Mutating an Antibody Fv Against a Hemocin Immunity Protein

The target is the hemocin immunity protein of Aggregatibacter, possibly one domain of it: MNGVLGPHEGKELALMLNHKKNVALFNNDLGIPAEFFPYIEQGIFVVLEQANEIYVSTDDFALINFIVYRKGYEVQAEKLRHLLAEGATDFIPEIEREIGRILGYNEQDIEFYLVNLEQHLKRREEL

The starting Fv, with VH and VL each numbered sequentially, is: VH: EVQLVQSGAEVKKPGESLRISCKGSGYISKDLVIEWVRQMPGKGLEWMGDILLAKLRTNYSPSFQGHVTISADKSISTAYLQWSSLKASDTAMYYCARFEPQPFGPHQYWGQGTLVTVSS VL: DIVMTQTPLSLPVTPGEPASISCKSSQSLLSPDGSNGTWTWYLQKPGQSPQLLIYWISNRASGVPDRFSGSGSGTDFTLKISRVEAEDVGVYYCQNEVKGTPTFGQGTKLEIK

A model of the two together, with the target as the first chain:
Amino acid sequence: MNGVLGPHEGKELALMLNHKKNVALFNNDLGIPAEFFPYIEQGIFVVLEQANEIYVSTDDFALINFIVYRKGYEVQAEKLRHLLAEGATDFIPEIEREIGRILGYNEQDIEFYLVNLEQHLKRREEL
Amino acid sequence: EVQLVQSGAEVKKPGESLRISCKGSGYISKDLVIEWVRQMPGKGLEWMGDILLAKLRTNYSPSFQGHVTISADKSISTAYLQWSSLKASDTAMYYCARFEPQPFGPHQYWGQGTLVTVSS
Amino acid sequence: DIVMTQTPLSLPVTPGEPASISCKSSQSLLSPDGSNGTWTWYLQKPGQSPQLLIYWISNRASGVPDRFSGSGSGTDFTLKISRVEAEDVGVYYCQNEVKGTPTFGQGTKLEIK
Repeated sequence: MNGVLGPHEGKELALMLNHKKNVALFNNDLGIPAEFFPYIEQGIFVVLEQANEIYVSTDDFALINFIVYRKGYEVQAEKLRHLLAEGATDFIPEIEREIGRILGYNEQDIEFYLVNLEQHLKRREEL
Repeated sequence: EVQLVQSGAEVKKPGESLRISCKGSGYISKDLVIEWVRQMPGKGLEWMGDILLAKLRTNYSPSFQGHVTISADKSISTAYLQWSSLKASDTAMYYCARFEPQPFGPHQYWGQGTLVTVSS
Repeated sequence: DIVMTQTPLSLPVTPGEPASISCKSSQSLLSPDGSNGTWTWYLQKPGQSPQLLIYWISNRASGVPDRFSGSGSGTDFTLKISRVEAEDVGVYYCQNEVKGTPTFGQGTKLEIK
């Protein structure tokens, strides 16, 4: 049995409150879930922004990633910011692995995601 | 809120050309794909093909290879489905869907559909 | 080519009762690269676009009630509804990627009897 895809979806705040996750990633398309804001206002969680050069719709929308992390995890948050920039335009498996580790995913789920992402990207190479 | 808006219904004659569109809002990541799905009247869903927007790379179902062209203008986040010469058998509902792997989970959204009617 | 077969094609169900829809591929989806496939279930309610129900075998999409569950391995995948409700009527489609080509099953029409 391979890993699980999306094991933290809808559970990010609960996992962060349990200390099973210390860094979460959102963006300005879907936004940070509203349940996070009290903790951000109290300084328990901190937001670090990261912008990529990504094409946007005609509504002049630029993508901004929101790295939401537990106070004290600045090193991991900054590393994530750099990795997101490095992996923005090309698939680099080791970058994706390290992103998954910072976000608190287990190795089996990371590898399962990588297999699926690689297949998603490669199926157009042989046209 | 992400929305996929498809161009309006079309009534065409056999032999005419047609291009329909699927416009999304939001960003284009390296992983973002727009898929096209046909549903003939009273029939099931048929995957036609897709386009990886960041690289403009296409993949076609063997059933549709050479019969339609999938393209995009990524500066306006829009994918296209095009026929050079329509046939009556092209009468169908055409859906686009936006598929994007997110970190460790997918996001998928469907357009409202474009009805294409081809009759003499 | 590989065929995705759904059974049953028509499924009349009494409200409150369970329902089960099977999807099978005609050949193993364990390709030479060892992929297990990304089995997905969609619901198309009358007059609507399809909507994602279950992705990657067993994950419920956002807003999908927990009475829906997906399972399976190899060539055999199942969607279960523990207690059918009136809002569940529509056509259910399985989909999986076969040699880089997403392929839909024929659909299963679920109706209240």

All structures and binding effects described here, however believable, are computed rather than measured.

Basically, changing VH aspartate 31 to glycine and VH tyrosine 109 to tryptophan pushes predicted binding nowhere, so the starting design remains the template. VH Gly31 keeps the hydrogen bond to target His120, which comes from the backbone and needs no side chain. VH Trp109 rests against target Asp29, whereas the tyrosine only grazed target Leu30, but this brings no net advantage.

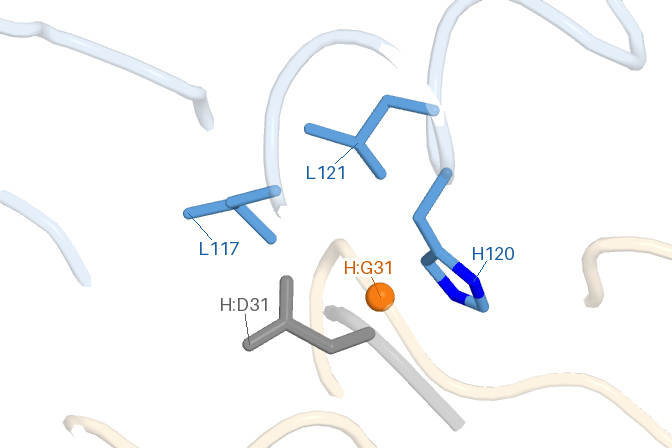
VH aspartate 31 to glycine, with the old side chain gray, the new residue orange and target Leu117, His120 and Leu121 blue. Dashes in these pictures mark polar contacts in a single prediction; the text counts only contacts that most of the models share.

What mutating VH leucine 52 to isoleucine and VH phenylalanine 104 to leucine produces is weaker predicted binding. In the template, VH Leu52 in CDR-H2 lies against target Leu121 and Arg124, while VH Phe104 in CDR-H3 nestles among target Gly100, Tyr105, Ile110 and Tyr113. The mutant cannot be placed reliably on the target. Both replacements are hydrophobic, so shape may matter at one or both sites.

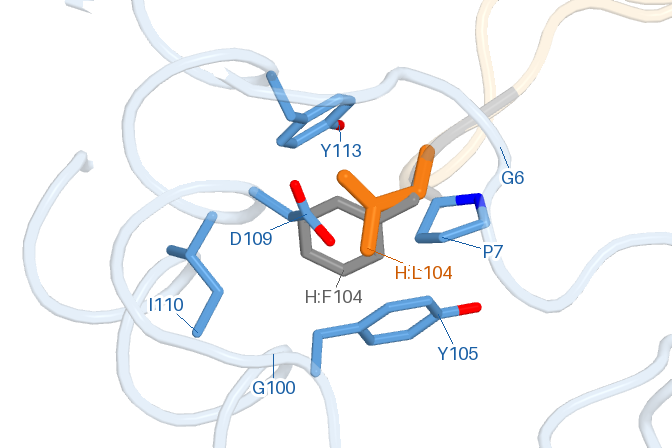
VH phenylalanine 104 to leucine, with target Gly100, Tyr105, Ile110 and Tyr113.

The effect of VH leucine 52 to arginine and VH arginine 98 to tyrosine on predicted binding is negative. VH Arg98 only brushes target Asp29, and no dependable complex emerges to show the new contacts. Arginine at VH 52 would bring a positive charge close to target Arg124, a possible source of repulsion.

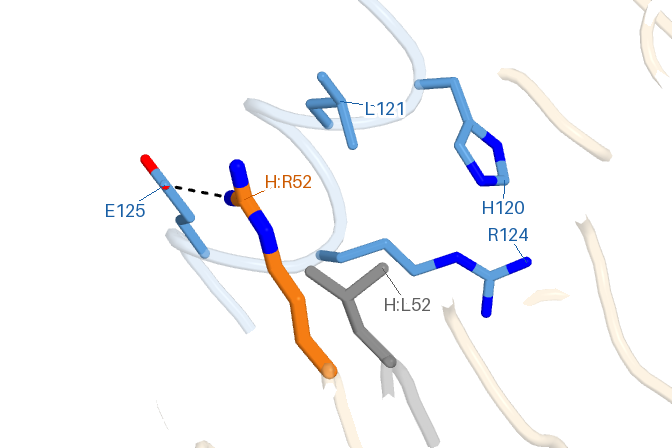
VH leucine 52 to arginine, with target His120, Leu121, Arg124 and Glu125.

Against the target, the VH leucine 52 to tyrosine mutant is predicted to perform worse than the template. This mutation alone leaves the binding mode uncertain. The space beside target Leu121 and Arg124 seems to suit leucine's particular shape, and a rigid ring may not fit.

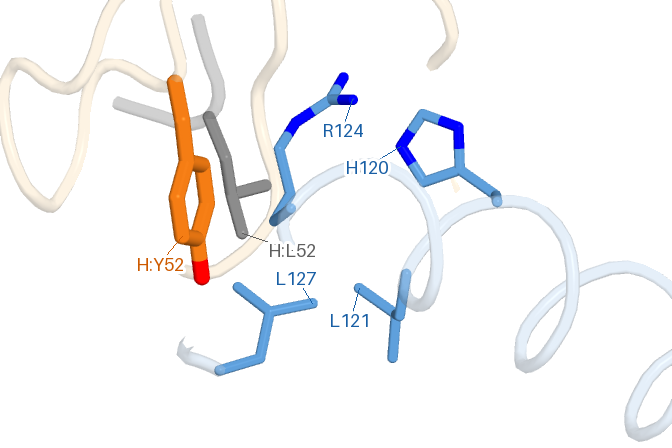
VH leucine 52 to tyrosine, with target His120, Leu121, Arg124 and Leu127.

When VH lysine 30 to serine, VH phenylalanine 104 to tryptophan and VL glycine 100 to arginine are introduced into the template, predicted binding declines. VH Lys30 lies along target residues 87 to 90 and forms a salt bridge with target Glu96, which serine is probably too short to reach. Tryptophan may crowd the phenylalanine's site, and the arginine enters beside target Arg123. With no trustworthy model of the complex, these possibilities cannot be separated.

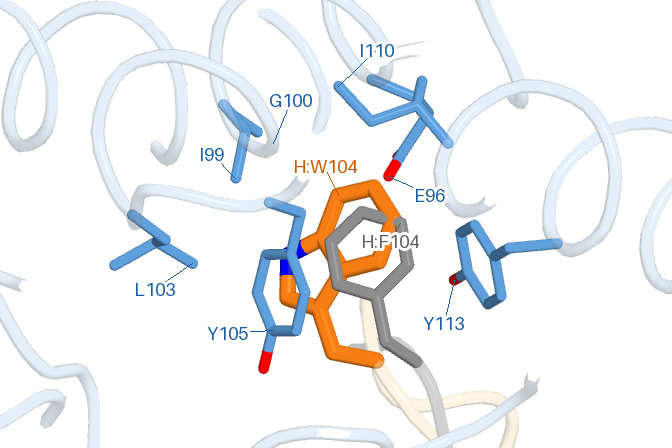
VH phenylalanine 104 to tryptophan, with target Ile99, Gly100, Tyr105, Ile110 and Tyr113.

Changing VH leucine 52 to isoleucine and VH proline 106 to lysine pushes predicted binding downward. VH Pro106 hardly meets target Glu9, and although lysine could in principle pair with that acid, the mutant finds no convincing orientation. Isoleucine's earlier branch point may disturb packing against target Leu121, or losing proline may loosen CDR-H3.

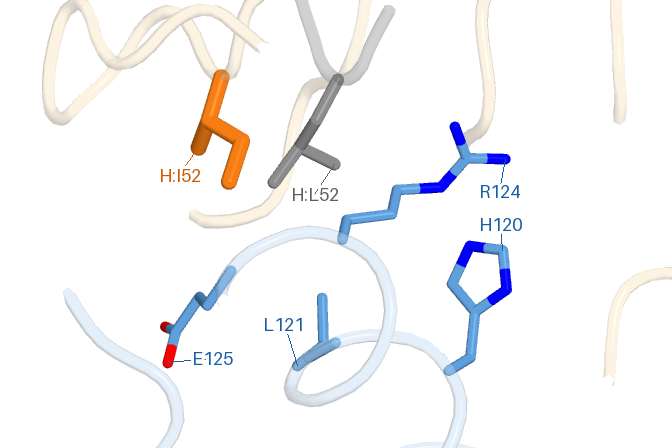
VH leucine 52 to isoleucine, with target His120, Leu121 and Arg124.

What VH arginine 98 to threonine and VH phenylalanine 99 to lysine produce is weaker predicted binding, again without a settled position on the target. The template's VH Phe99 leans on target His120, and lysine offers no flat face for that ring. VH Arg98 has little target contact but may support the base of CDR-H3.

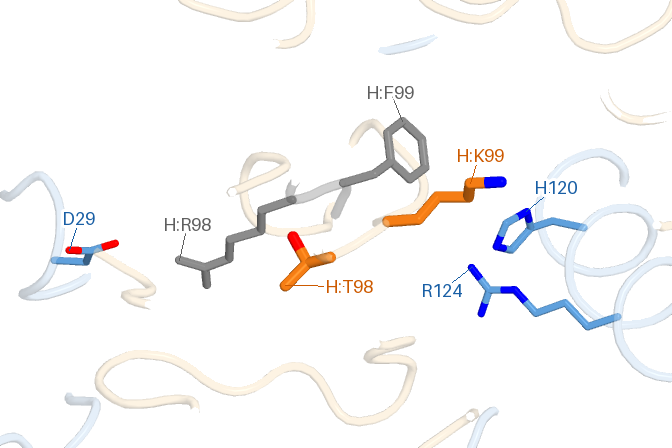
VH phenylalanine 99 to lysine and arginine 98 to threonine, with target Asp29, His120 and Arg124.

The combined effect of VH valine 33 to threonine, phenylalanine 99 to methionine and histidine 107 to phenylalanine on predicted binding is negative. In the template, VH Val33 and Phe99 both touch target His120, and VH His107 touches target Leu30. The new contacts are uncertain, but making one neighbor of target His120 polar and the other flexible could weaken that patch.

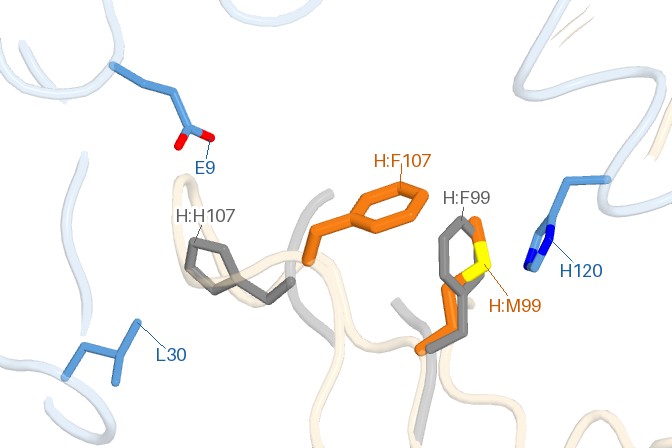
VH histidine 107 to phenylalanine and phenylalanine 99 to methionine, superimposed on the template's pose, with target Glu9, Leu30 and His120.

The mutant combining VH lysine 30 to tyrosine, VH alanine 54 to tyrosine and VL glycine 100 to threonine is predicted to perform better than the template, and replaces it. VH Tyr30 in CDR-H1 trades the salt bridge to target Glu96 for a hydrogen bond, makes a backbone hydrogen bond with target Ala88, and reaches target Phe91, Leu117 and Leu121. A ring tipped with a hydroxyl suits such a mixed surface. VH Tyr54 packs against target Thr89 and hydrogen bonds to its backbone, where alanine made no steady contact, and VL Thr100 settles against target Arg123. Together these gains apparently outweigh a lost backbone hydrogen bond between VH Phe104 and target Gly6.

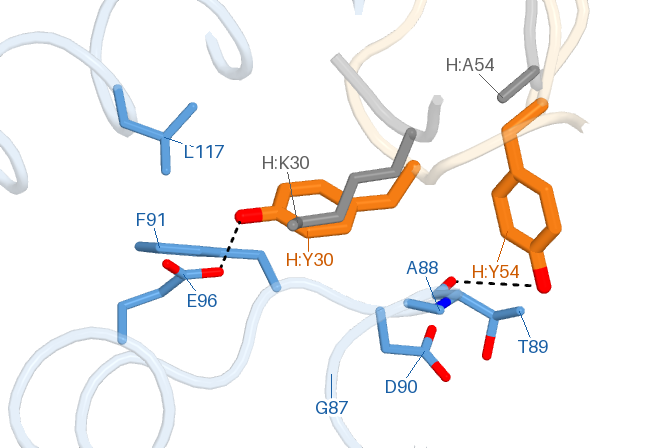
VH lysine 30 to tyrosine and alanine 54 to tyrosine, with target Ala88, Thr89, Phe91, Glu96 and Leu117.

When VH leucine 52 to aspartate and VH phenylalanine 104 to tyrosine are introduced into this template, predicted binding declines sharply, and no reliable complex forms. Aspartate might pair with target Arg124, but it gives up leucine's nonpolar packing against that residue. Tyrosine adds a hydroxyl that may lack room near target Gly100 and Tyr105.

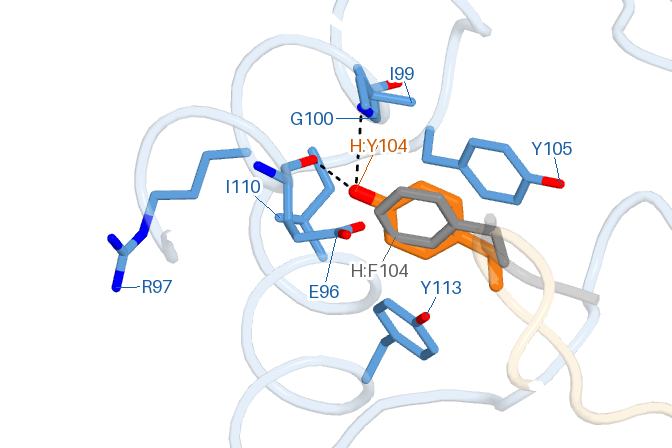
VH phenylalanine 104 to tyrosine, with target Glu96, Gly100, Tyr105 and Tyr113.

Changing VH valine 33 to glutamate, VH arginine 57 to tyrosine and VL proline 32 to threonine pushes predicted binding far downward. In the template, VH Val33 contacts target His120 and Arg124, VH Arg57 lies along target Arg124 and Glu125, and VL Pro32 has no lasting contact. The mutant's placement is doubtful, though burying a charge in valine's place is one plausible cost.

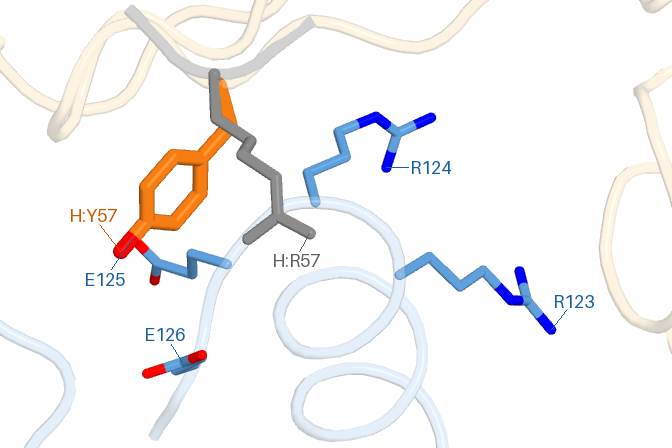
VH arginine 57 to tyrosine, superimposed on the template's pose, with target Arg123, Arg124, Glu125 and Glu126.

What VL threonine 100 to arginine produces is weaker predicted binding. The threonine in CDR-L3 sits against target Arg123, whereas the arginine contacts target Leu127 instead, perhaps turned away by the like charge. VL Asn59 also loses touch with target Glu9.

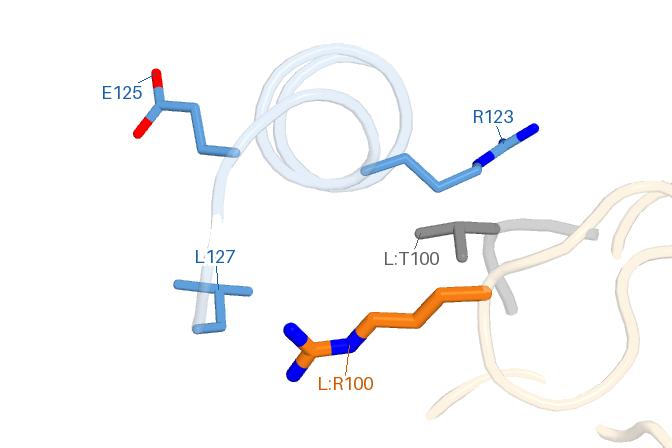
VL threonine 100 to arginine, with target Arg123, Glu125 and Leu127.

The effect of VH aspartate 31 to serine and VL aspartate 33 to glycine on predicted binding is strongly positive, and this mutant becomes the template. VH Ser31 retains the backbone hydrogen bond to target His120. VL Asp33 touched target Met1, while the glycine just skims target Val115 and Gln119. Elsewhere, the VH Phe104 backbone gains a hydrogen bond to target Tyr113, and VL Glu97 exchanges its salt bridge to target Arg123 for a backbone hydrogen bond. Removing two charges may ease burial of the loops, but the contacts do not explain so large a gain.

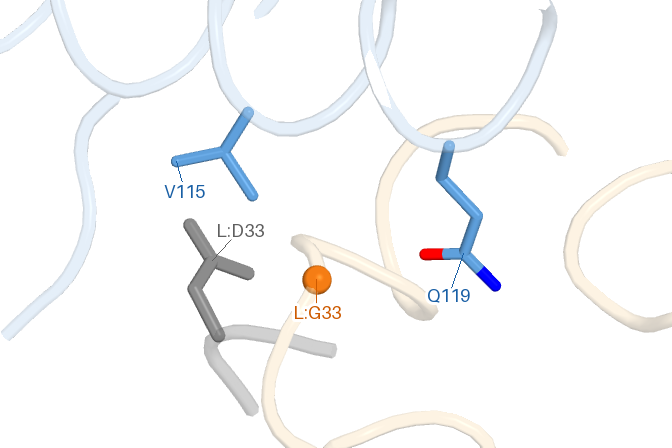
VL aspartate 33 to glycine, with the earlier binder superimposed on the mutant's pose beside target Val115 and Gln119.

Against the target, the VL serine 35 to tyrosine mutant is predicted to perform worse than the template. The serine makes no steady contact, and the tyrosine merely grazes target Asn116 and Gln119. VL Glu97 even regains its salt bridge to target Arg123, so the contacts leave the decline unexplained.

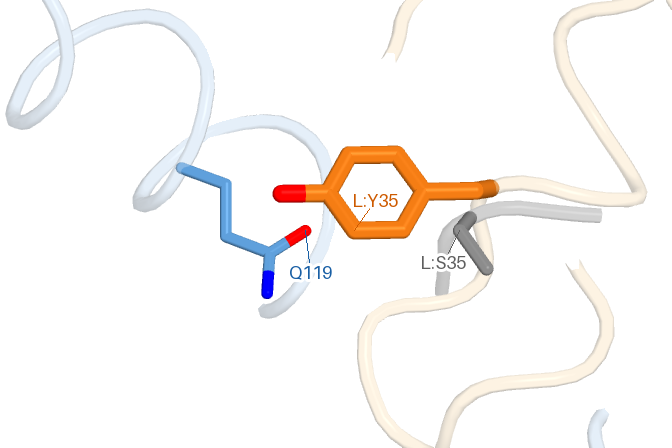
VL serine 35 to tyrosine, with target Gln119.

When VH glycine 105 to serine is introduced into the template, predicted binding improves, and the mutation is kept. Glycine scarcely reaches target Glu9, whereas serine hydrogen bonds to it, probably because a small hydroxyl can meet the carboxylate without crowding CDR-H3. VH Tyr27 also gains a hydrogen bond to target Asn52 and VL Glu97 returns to its salt bridge, while VH Asn59 leaves target Arg124.

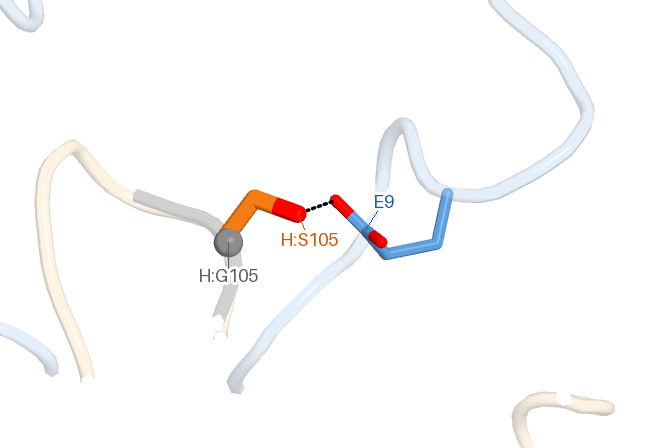
VH glycine 105 to serine, with target Glu9.

This mutant is the best overall, predicted to bind far better than the starting Fv. It carries VH Tyr30, Ser31, Tyr54 and Ser105 with VL Gly33 and Thr100: VH: EVQLVQSGAEVKKPGESLRISCKGSGYISYSLVIEWVRQMPGKGLEWMGDILLYKLRTNYSPSFQGHVTISADKSISTAYLQWSSLKASDTAMYYCARFEPQPFSPHQYWGQGTLVTVSS VL: DIVMTQTPLSLPVTPGEPASISCKSSQSLLSPGGSNGTWTWYLQKPGQSPQLLIYWISNRASGVPDRFSGSGSGTDFTLKISRVEAEDVGVYYCQNEVKTTPTFGQGTKLEIK

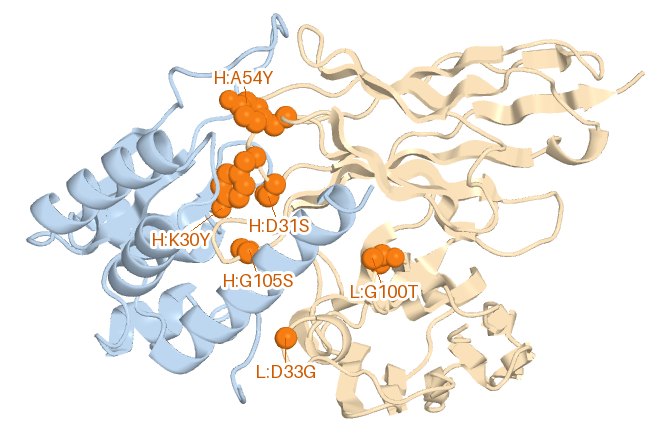
The final complex, with the target pale blue, the Fv pale orange and side chains that differ from the start as orange spheres.

The predictions favor nonpolar packing along the target helix bearing His120, Leu121 and Arg124, supplied by VH Val33, Leu52 and Phe99, and phenylalanine at VH 104 among target Ile99, Gly100, Tyr105, Ile110 and Tyr113. Every mutant that alters one of these four VH residues fares worse, although only position 52 is tested alone. Tyrosines at VH 30 and 54, introduced together, suit the target loop around Thr89, and a small hydroxyl at VH 105 suits target Glu9. Salt bridges join VH Asp50, VH Lys55 and VL Glu97 to target Arg124, Asp90 and Arg123, respectively. The predictions also favor the pairing of small, uncharged residues at VH 31 and VL 33, and weigh against arginine at VL 100, tyrosine at VL 35 and even conservative changes to the nonpolar anchors.